Substitutions in a minibinder against cytosine-containing mismatch-binding protein 1

Target, from Schizosaccharomyces pombe: MVFAIRIRQFHTTLVSAEKNGLQKLIPPRLKTIWNQMLVETKGAGNGPERFEMIRQKYKALTADEIQKYKNKLQEQFDAEKKRFMETLRSFTPTEIDSENRRRSKEAHSTGSRYYRLRHPDVPKKPSSAFILFYKELRNNPKLRQELGIPEAISTLVEETQNASKAWKELAEDKKKPFIDKSKALKEQYDKFMKEAGFR

Starting binder, 80 residues: DDDFFNEDEVEEMYPEIEEVLDAEMDLQGVLFDEEIYQDAESALIDLFRAKLKNPDTPFTDQKVENLVRSFAKKYGVKIQ

Structure prediction before any mutation:
């Protein structure tokens, strides 16, 4: 009886920890070189002197050192993502949807932000017409030239402003291929979700 | 439906989003620790997501500037 009671208590605790773990689960992020250097200098002091040291070290990075950092950060991210995805697979799509709704409700009532989760086996939602156009712009220099978008290096803010302006000014017959593709992708997604029993 | 969105489109752009945040922190002379940085990045990702969801939604240098300033004020982060 004592051993059986302890086994049941242990099993119940593991299930509770997994459910509580879902409530605290946050998607991993690919860290910036700056954030990695913050980690590497932890304990080297606090305050302006440490941050200025990191800033100077960052400015002095060679191309090879930048690539080494990127490779290390990618490797760490891939390992974290693998563990995160394995954890997500231990829950059902319904459990993950319920957690997302809980997070959304809590965020609304507290004015805080929240991280959404997607079950790894549920297909990704299709892109909108604008997103398909934006991706085409990013990958097609001829299209950028035709639309008068500068080839100069631009920030993400500038890039998306240029894309949205170009989309707004684009003739409807030029939008139609993107609108039609987005519709087709959505129809394929809806059919798959229905046939797979996810919806 | 608020949840019908391909999050990969945002996730692919995380390095560029972080470049925007890092540049604005440098411009304002603000250094966020890891937790504040993650919160600010999350907020910036939300702005970018809103822009992708509706191209008429503003995603501007001013919004980025205001975001960093508001997080610095919220957490008492001092200008370097």
């Amino acid at each position: 009886m004592v051993f059986a009671i302890r086994i049941r208590q242990f099993h119940t605790t593991l299930v509770s920890a997994e459910k509580n773990g879902l409530q605290k689960l946050i998607p991993p992020r690919l860290k910036t070189i700056w954030n990695q250097m913050l980690v590497e200098t932890k304990g080297a002091g606090n305050g302006p002197e440490r941050f200025e040291m990191i800033r100077q070290k960052y400015k002095a990075l060679t191309a090879d050192e930048i690539q080494k950092y990127k490779n290390k950060l990618q490797e760490q991210f891939d390992a974290e993502k693998k563990r995160f995805m394995e954890t997500l697979r231990s829950f059902t799509p319904t459990e993950i949807d319920s957690e997302n709704r809980r997070r959304s409700k809590e965020a609304h009532s507290t004015g805080s932000r929240y991280y959404r989760l997607r079950h790894p086996d549920v297909p990704k939602k299709p892109s909108s017409a604008f997103i398909l156009f934006y991706k085409e712009l990013r990958n097609n220099p001829k299209l950028r030239q035709e639309l008068g978008i500068p080839e100069a290096i631009s920030t993400l803010v500038e890039e998306t402003q240029n894309a949205s302006k170009a989309w707004k000014e684009l003739a409807e017959d030029k939008k139609k291929p993107f609108i039609d593709k987005s519709k087709a992708l959505k129809e394929q997604y809806d059919k798959f979700m229905k046939e797979a029993g996810f919806r | 439906d608020d949840d019908f969105f391909n999050e990969d489109e945002v996730e692919e752009m995380y390095p560029e989003i972080e470049e925007v945040l890092d540049a604005e922190m440098d411009l304002q002379g603000v250094l966020f620790d890891e937790e504040i940085y993650q919160d600010a990045e999350s907020a910036l990702i939300d702005l970018f997501r809103a822009k992708l969801k509706n191209p008429d939604t503003p995603f501007t240098d001013q919004k980025v500037e205001n975001l960093v300033r508001s997080f610095a004020k919220k957490y008492g982060v001092k200008i370097q």

The site on cytosine-containing mismatch-binding protein 1 mixes basic residues, including Arg29, Lys125, Lys135 and Arg138, with hydrophobic patches around Ile131, Tyr134 and Leu156 and around Trp34 and Phe51. The acidic binder meets it with two helices and neighboring loops. The structures and binding effects described here, however plausible, are computed rather than measured. Each mutant is built on, and compared with, the best binder so far, called the incumbent. Substituted residues are always the binder's, and the partners they touch are the target's.

Mutant 1 carries p.Glu9Asp, p.Glu41Leu and p.Leu52Phe. Glu9 in helix 1 contacts target Ser127, Ile131 and Lys135; in helix 2, Glu41 pairs with Arg29 and Leu52 rests against Ile131 and Tyr134. This binder is a predicted hit comparable to the incumbent, which stays. Asp9 keeps the same partners and Phe52 adds Thr160, while Leu41 gives up the salt bridge, so gains and losses may cancel.

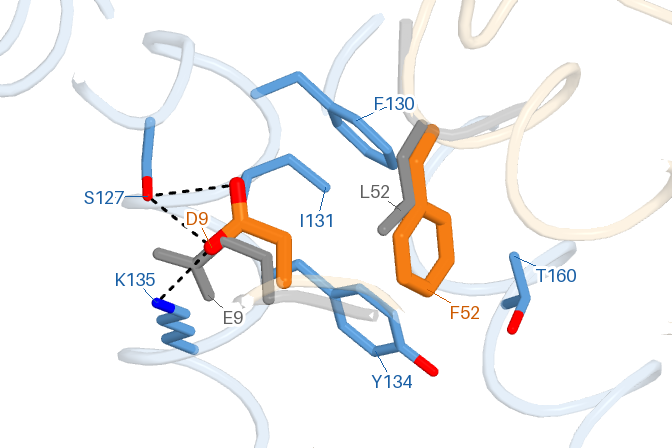
Binder p.Leu52Phe and p.Glu9Asp, old side chains gray and new ones orange, with target Ser127, Ile131, Tyr134, Lys135 and Thr160 in blue. These views use one predicted model apiece and draw its polar contacts as dashes; the text follows the consensus of the predictions, so the two can differ.

Mutant 2 combines p.Glu9Asp, p.Met13Phe and p.Ser42Asp. Glu9 pairs with target Lys135, Met13 in helix 1 leans on Arg138, and Ser42 in helix 2 touches Tyr115. The predicted hold on the target is tighter, and this becomes the incumbent. In a shifted pose, Asp9 keeps its salt bridge, Phe13 spans Tyr134, Arg138 and Leu156, and Asp42 pairs with Arg29 and hydrogen-bonds to Tyr115. Broader aromatic packing and a well-placed charge could both help, though neither is isolated.

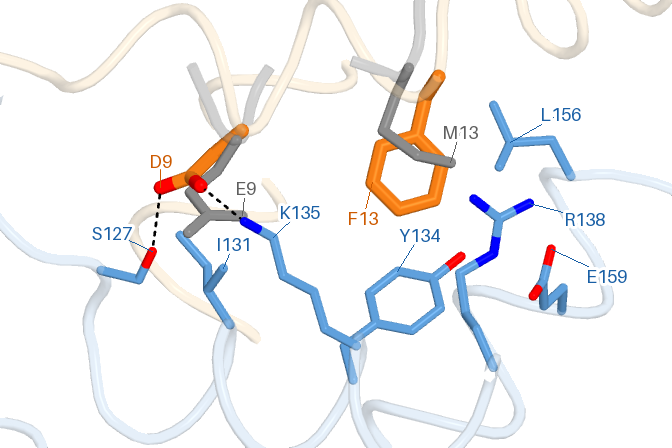
Binder p.Glu9Asp and p.Met13Phe beside target Ser127, Tyr134, Lys135, Arg138 and Leu156.

Mutant 3 has p.Phe4Tyr, p.Gln38Glu and p.Asp39Val. Phe4, in the N-terminal loop, lies against target Lys125 and Tyr189; in helix 2, Gln38 grazes Arg29, and Asp39 grazes Arg8 and Arg113. As a variant of the incumbent, it is predicted to be an equally effective binder. Tyr4 hydrogen-bonds to Asp190, but Glu38 and Val39 find no lasting partners, perhaps offsetting that gain.

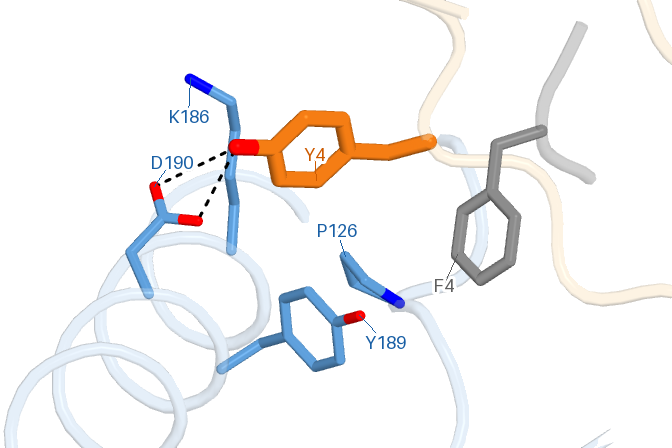
Binder p.Phe4Tyr near target Pro126, Lys186, Tyr189 and Asp190, with the old binder superposed on the new pose.

Mutant 4 brings p.Asn6Asp, p.Glu16Asp and p.Asp26Tyr. Consider the existing contacts: Asn6 hydrogen-bonds to the target's Lys125 backbone, while Glu16 and Asp26 in helix 1 pair with Arg138 and Arg55. Relative to the incumbent, predicted affinity is greatly lowered. The binder cannot be placed reliably, so there are no new contacts to interpret and the cause stays open.

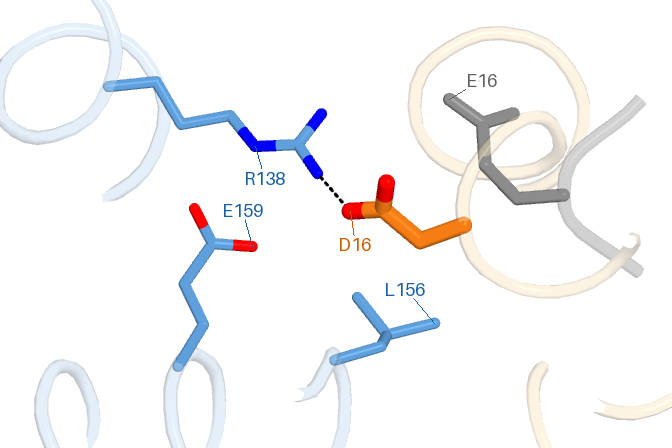
Binder p.Glu16Asp with target Arg138, Leu156 and Glu159.

Mutant 5 carries p.Asp22Val, p.Ile36Asp and p.Asp39Leu. Asp22 in helix 1 has no regular partner, and Ile36 and Asp39 only brush target Arg8, the latter also Arg113. What these substitutions do, basically, is leave predicted binding as it was. The pose shifts and Val22 meets Trp34 and Phe51, while the other two stay unengaged. The added hydrophobic contact apparently brings little net benefit.

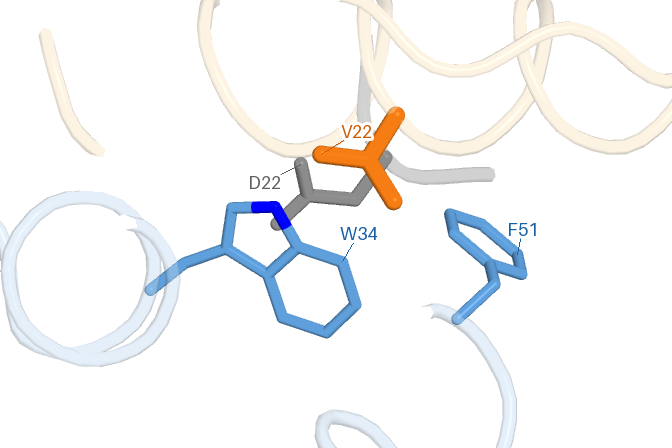
Binder p.Asp22Val beside target Trp34 and Phe51.

Mutant 6 is p.Gln38Asp alone, replacing a glutamine that skims target Arg29. Upon this substitution, the complex is expected to form about as readily. Asp38 makes a salt bridge with Arg29 and a hydrogen bond to Asn35, but binder Asp56 loses target Lys168. Exposed ion pairs must compete with water, which may limit their value here.

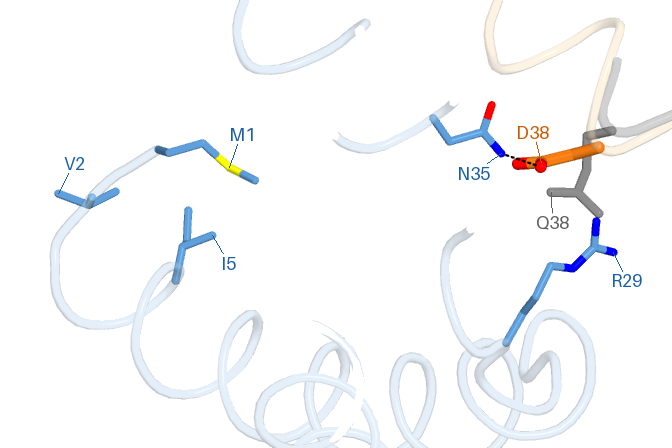
Binder p.Gln38Asp near target Ile5, Arg29 and Asn35.

Mutant 7 combines p.Asp1Glu, p.Leu31Trp and p.Lys51Ser. Asp1 is essentially free, Leu31 in the loop between the helices touches target Phe51, and Lys51 in helix 2 contacts Thr160 and Ser164. The modelled result is a hit comparable to the incumbent. As the pose shifts, Trp31 covers Trp34, Phe51 and Arg55, whereas Ser51 and Glu1 make only glancing contacts. The larger ring may compensate for the lost lysine.

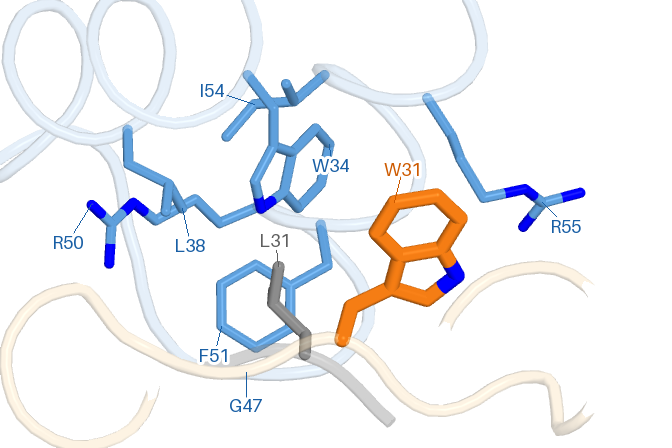
Binder p.Leu31Trp among target Trp34, Leu38, Phe51 and Arg55.

Mutant 8 has p.Asp9Tyr, p.Glu41Tyr and p.Phe48Tyr. Asp9 bonds to target Ser127 and Lys135, Glu41 pairs with Arg29, and Phe48 in helix 2 sits on Leu156 and Thr160. The predicted effect is a looser hold. All three tyrosines touch the target in a shifted pose, but the replaced acids' salt bridges and the bond to Ser127 disappear. Losing charge against this basic surface is a likely cause.

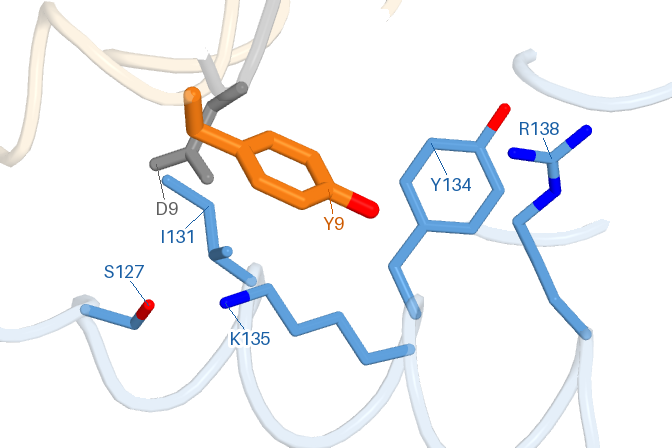
Binder p.Asp9Tyr beside target Ser127, Ile131 and Lys135.

Mutant 9 brings p.Asp9Met, p.Tyr37Arg and p.Asp42Tyr. Asp9 and Asp42 pair with target Lys135 and Arg29, and Tyr37 in helix 2 rests on Trp34. This variant of the incumbent is predicted to be a far weaker binder. Met9 and Tyr42 keep some packing without the salt bridges, Arg37 disengages, and the pose moves. Removing acids while adding an arginine probably spoils the charge match, though the individual shares are unknown.

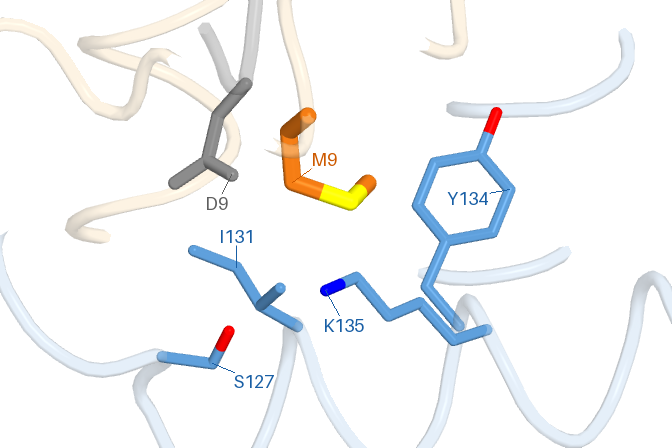
Binder p.Asp9Met with target Ser127, Ile131, Tyr134 and Lys135.

Mutant 10 carries p.Phe4Asp, p.Glu18Gly and p.Asp39Glu. Consider what they replace: Phe4 lies on target Lys125 and Tyr189, Glu18 in helix 1 touches Thr32, and Asp39 skims Arg8 and Arg113. Computed affinity is raised, making this the incumbent. Asp4 pairs with Lys186, while Gly18 and Glu39 hardly engage. Binder Pro15 and Asp22 now reach target Leu30 and Thr32, so the gain could reflect room left by glycine as well as the new ion pair.

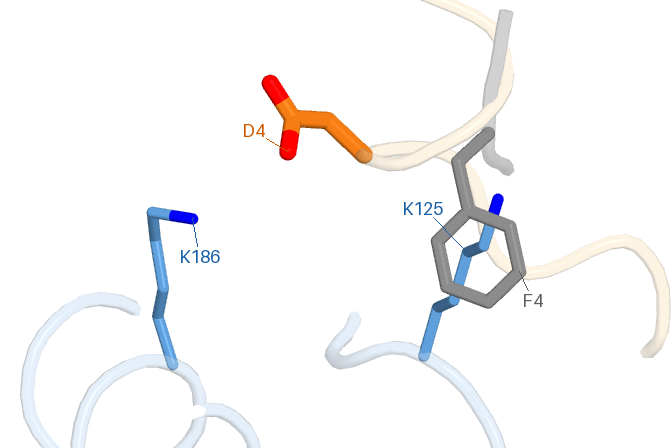
Binder p.Phe4Asp near target Lys125 and Lys186, with the old binder overlaid on the new pose.

Mutant 11 is p.Asp26Glu, lengthening the acid that pairs with target Arg55. In essence, it leaves predicted binding unchanged. Glu26 loses Arg55 and merely brushes Tyr58 and Lys59, suggesting that this salt bridge is dispensable or that new ion pairs elsewhere make up for it.

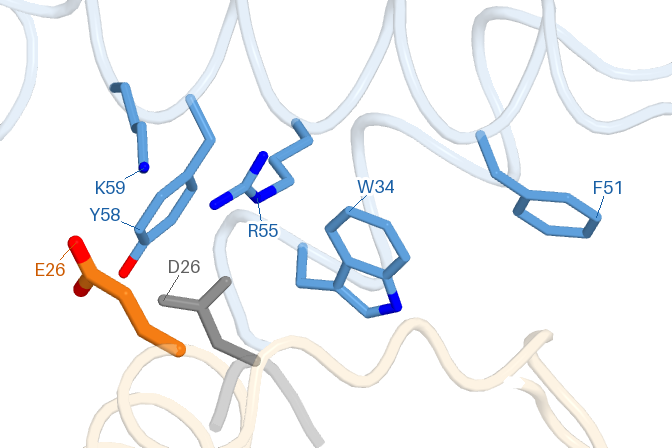
Binder p.Asp26Glu beside target Arg55, Tyr58 and Lys59.

Mutant 12 combines p.Asn6Asp, p.Glu11Asp and p.Gln38Asp. Asn6 holds the target's Lys125 backbone, Glu11 in helix 1 pairs with Lys81, and Gln38 now hydrogen-bonds to Tyr115. With these substitutions, the complex is predicted to form as readily as before. Asp6 keeps the backbone bond and adds Arg118, Asp38 pairs with Arg8 and Arg29, and Asp11 lets go. Salt bridges to target Lys124 and Lys135 are lost elsewhere, so this looks like an exchange of partners.

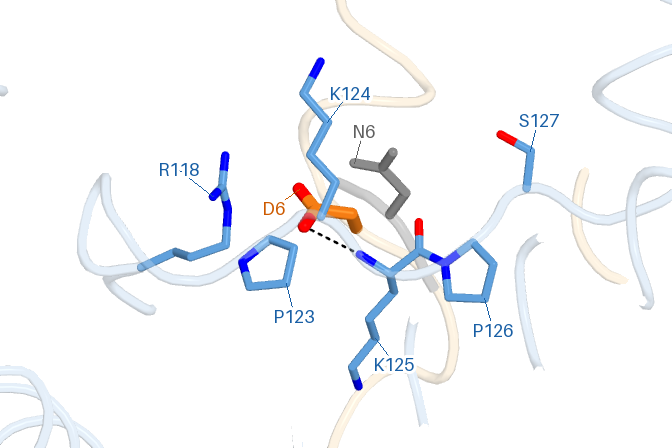
Binder p.Asn6Asp with target Arg118, Lys124 and Lys125.

Mutant 13 has p.Phe5Asp, p.Asp26Tyr and p.Ile45Trp. Phe5 in the N-terminal loop covers target Ile131, Asp26 pairs with Arg55, and Ile45 in helix 2 leans on Arg29. This binder is a weaker predicted hit than the incumbent. Tyr26 lies against Trp34 and Arg55, but Asp5 and Trp45 scarcely reach the target. Lost packing may be responsible, although Tyr26, also present in mutant 4, is another suspect.

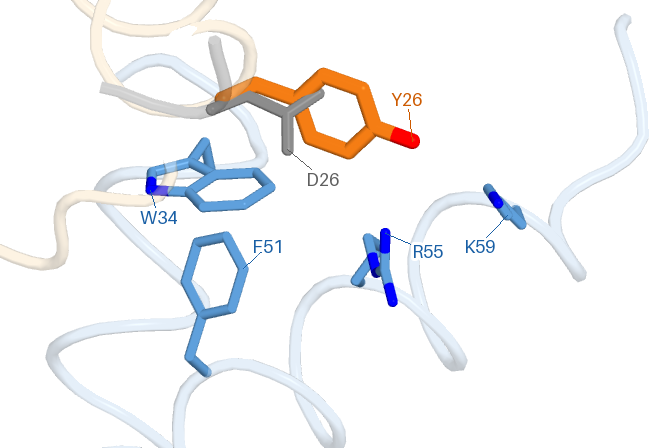
Binder p.Asp26Tyr near target Trp34, Phe51 and Arg55.

Mutant 14 is p.Glu41Leu alone, removing an acid that lies along target Arg29 and pairs with it. The predicted hold is slightly tighter, and this becomes the incumbent. Leu41 only grazes Arg29, while binder Gln38 switches from target Tyr115 to hydrogen bonds with Arg29 and Asn35. That rearrangement may explain the small gain, which is not seen when Leu41 accompanies other substitutions in mutant 1.

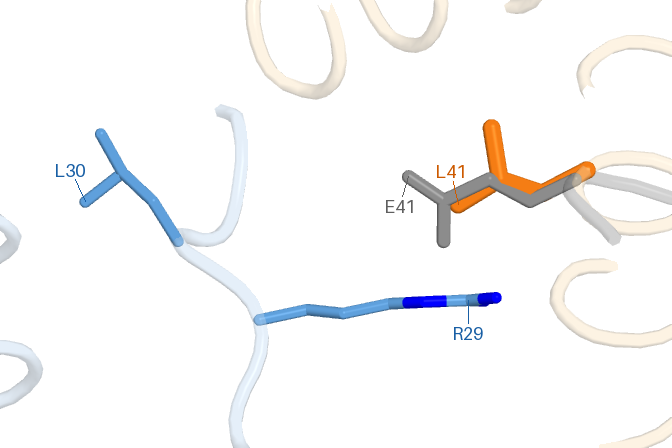
Binder p.Glu41Leu beside target Arg29 and Leu30.

Mutant 15 is p.Phe13Tyr, adding a hydroxyl to the ring set against target Tyr134, Arg138 and Leu156. As a variant of the incumbent, it is expected to bind equally well. Tyr13 keeps the same neighbors, suggesting that the ring does the work and the hydroxyl is simply tolerated.

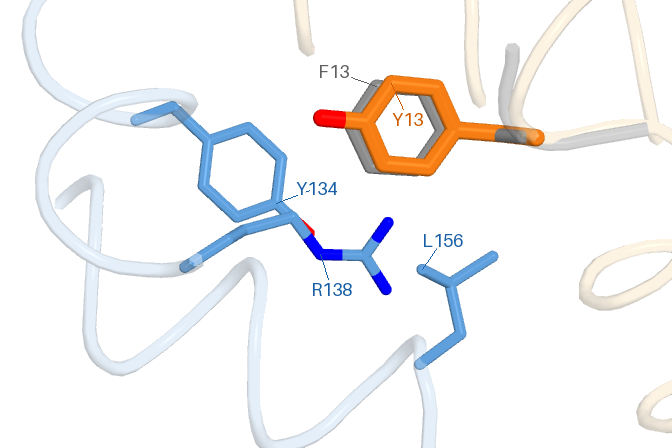
Binder p.Phe13Tyr among target Tyr134, Arg138 and Leu156.

Mutant 16 brings p.Asn6Tyr, p.Asp33Asn and p.Pro55Tyr. Consider these loop positions: Asn6 bonds to target Lys125, Asp33 to Asn46 and Arg50, and Pro55 touches Phe130 and Ser164. Predicted affinity is neither raised nor lowered. Tyr6 moves to Arg116, Leu117 and Arg118, Tyr55 meets Phe130, Trp167 and Lys168, and Asn33 loses the Arg50 salt bridge. New packing plausibly balances the lost polar bonds.

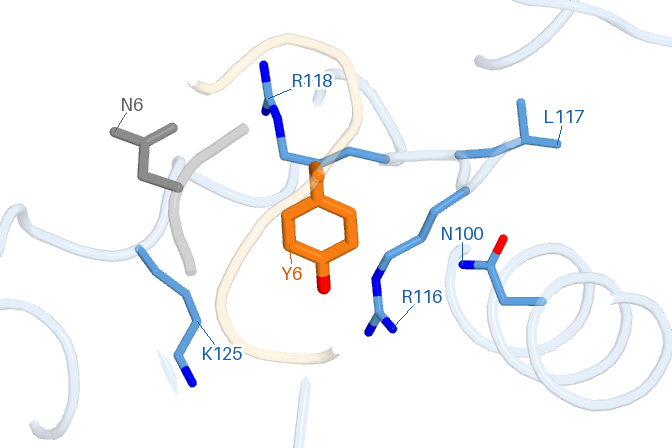
Binder p.Asn6Tyr near target Arg116, Leu117, Arg118 and Lys125, with the old binder superposed on the new pose.

Mutant 17 is p.Gln38His, replacing the amide that hydrogen-bonds to target Arg29 and Asn35. What it does is reduce predicted binding slightly, so the incumbent stays. His38 keeps Arg29 but loses Asn35, and binder Asn6 releases target Lys125. Either loss might account for the small cost.

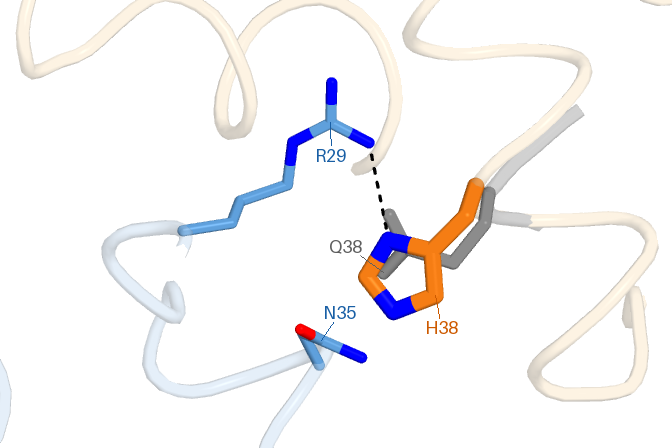
Binder p.Gln38His beside target Arg29 and Asn35.

The best design overall is mutant 14, which carries p.Phe4Asp, p.Glu9Asp, p.Met13Phe, p.Glu18Gly, p.Asp39Glu, p.Glu41Leu and p.Ser42Asp. Its interface is modelled with confidence, and it is predicted to bind far better than the start.

Final binder: DDDDFNEDDVEEFYPEIGEVLDAEMDLQGVLFDEEIYQEALDALIDLFRAKLKNPDTPFTDQKVENLVRSFAKKYGVKIQ

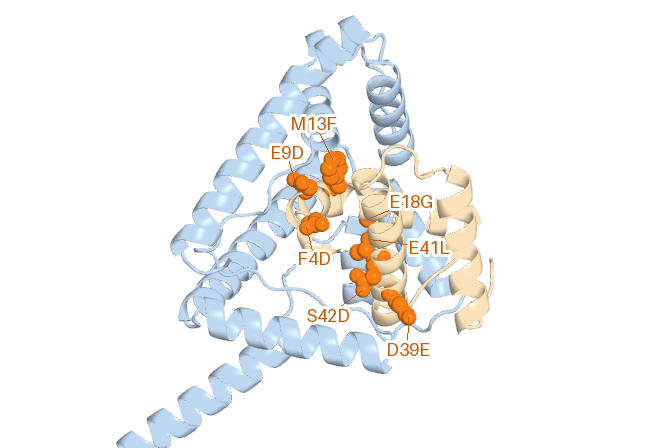
The whole final complex, target pale blue and binder pale orange, with side chains that differ from the start as orange spheres.

The predictions favor a binder that sets acids against the target's basic residues while covering its hydrophobic patches. Binder Asp9 faces target Ser127 and Lys135, and Asp42 faces Arg29 and Tyr115, supported by binder Glu12, Glu16 and Asp46. Position 13 suits an aromatic ring, Phe or Tyr, against target Tyr134, Arg138 and Leu156. Binder Phe5, Phe48, Leu52 and Phe59 supply nonpolar cover around target Ile131, Leu156 and Val157, as Leu31 does at Phe51. Near target Arg29, there is a slight preference for binder Leu41 over Glu, and for Gln38 over His.

The predictions argue against combinations that replace the acids at binder positions 9 and 42 with bulky neutral residues, put arginine at 37 or tyrosine at 26, or give up the packing at 5 and 45, although none of these is tested alone. An extra salt bridge or a larger ring often leaves predicted binding unchanged, so each new contact should be weighed against what is lost elsewhere.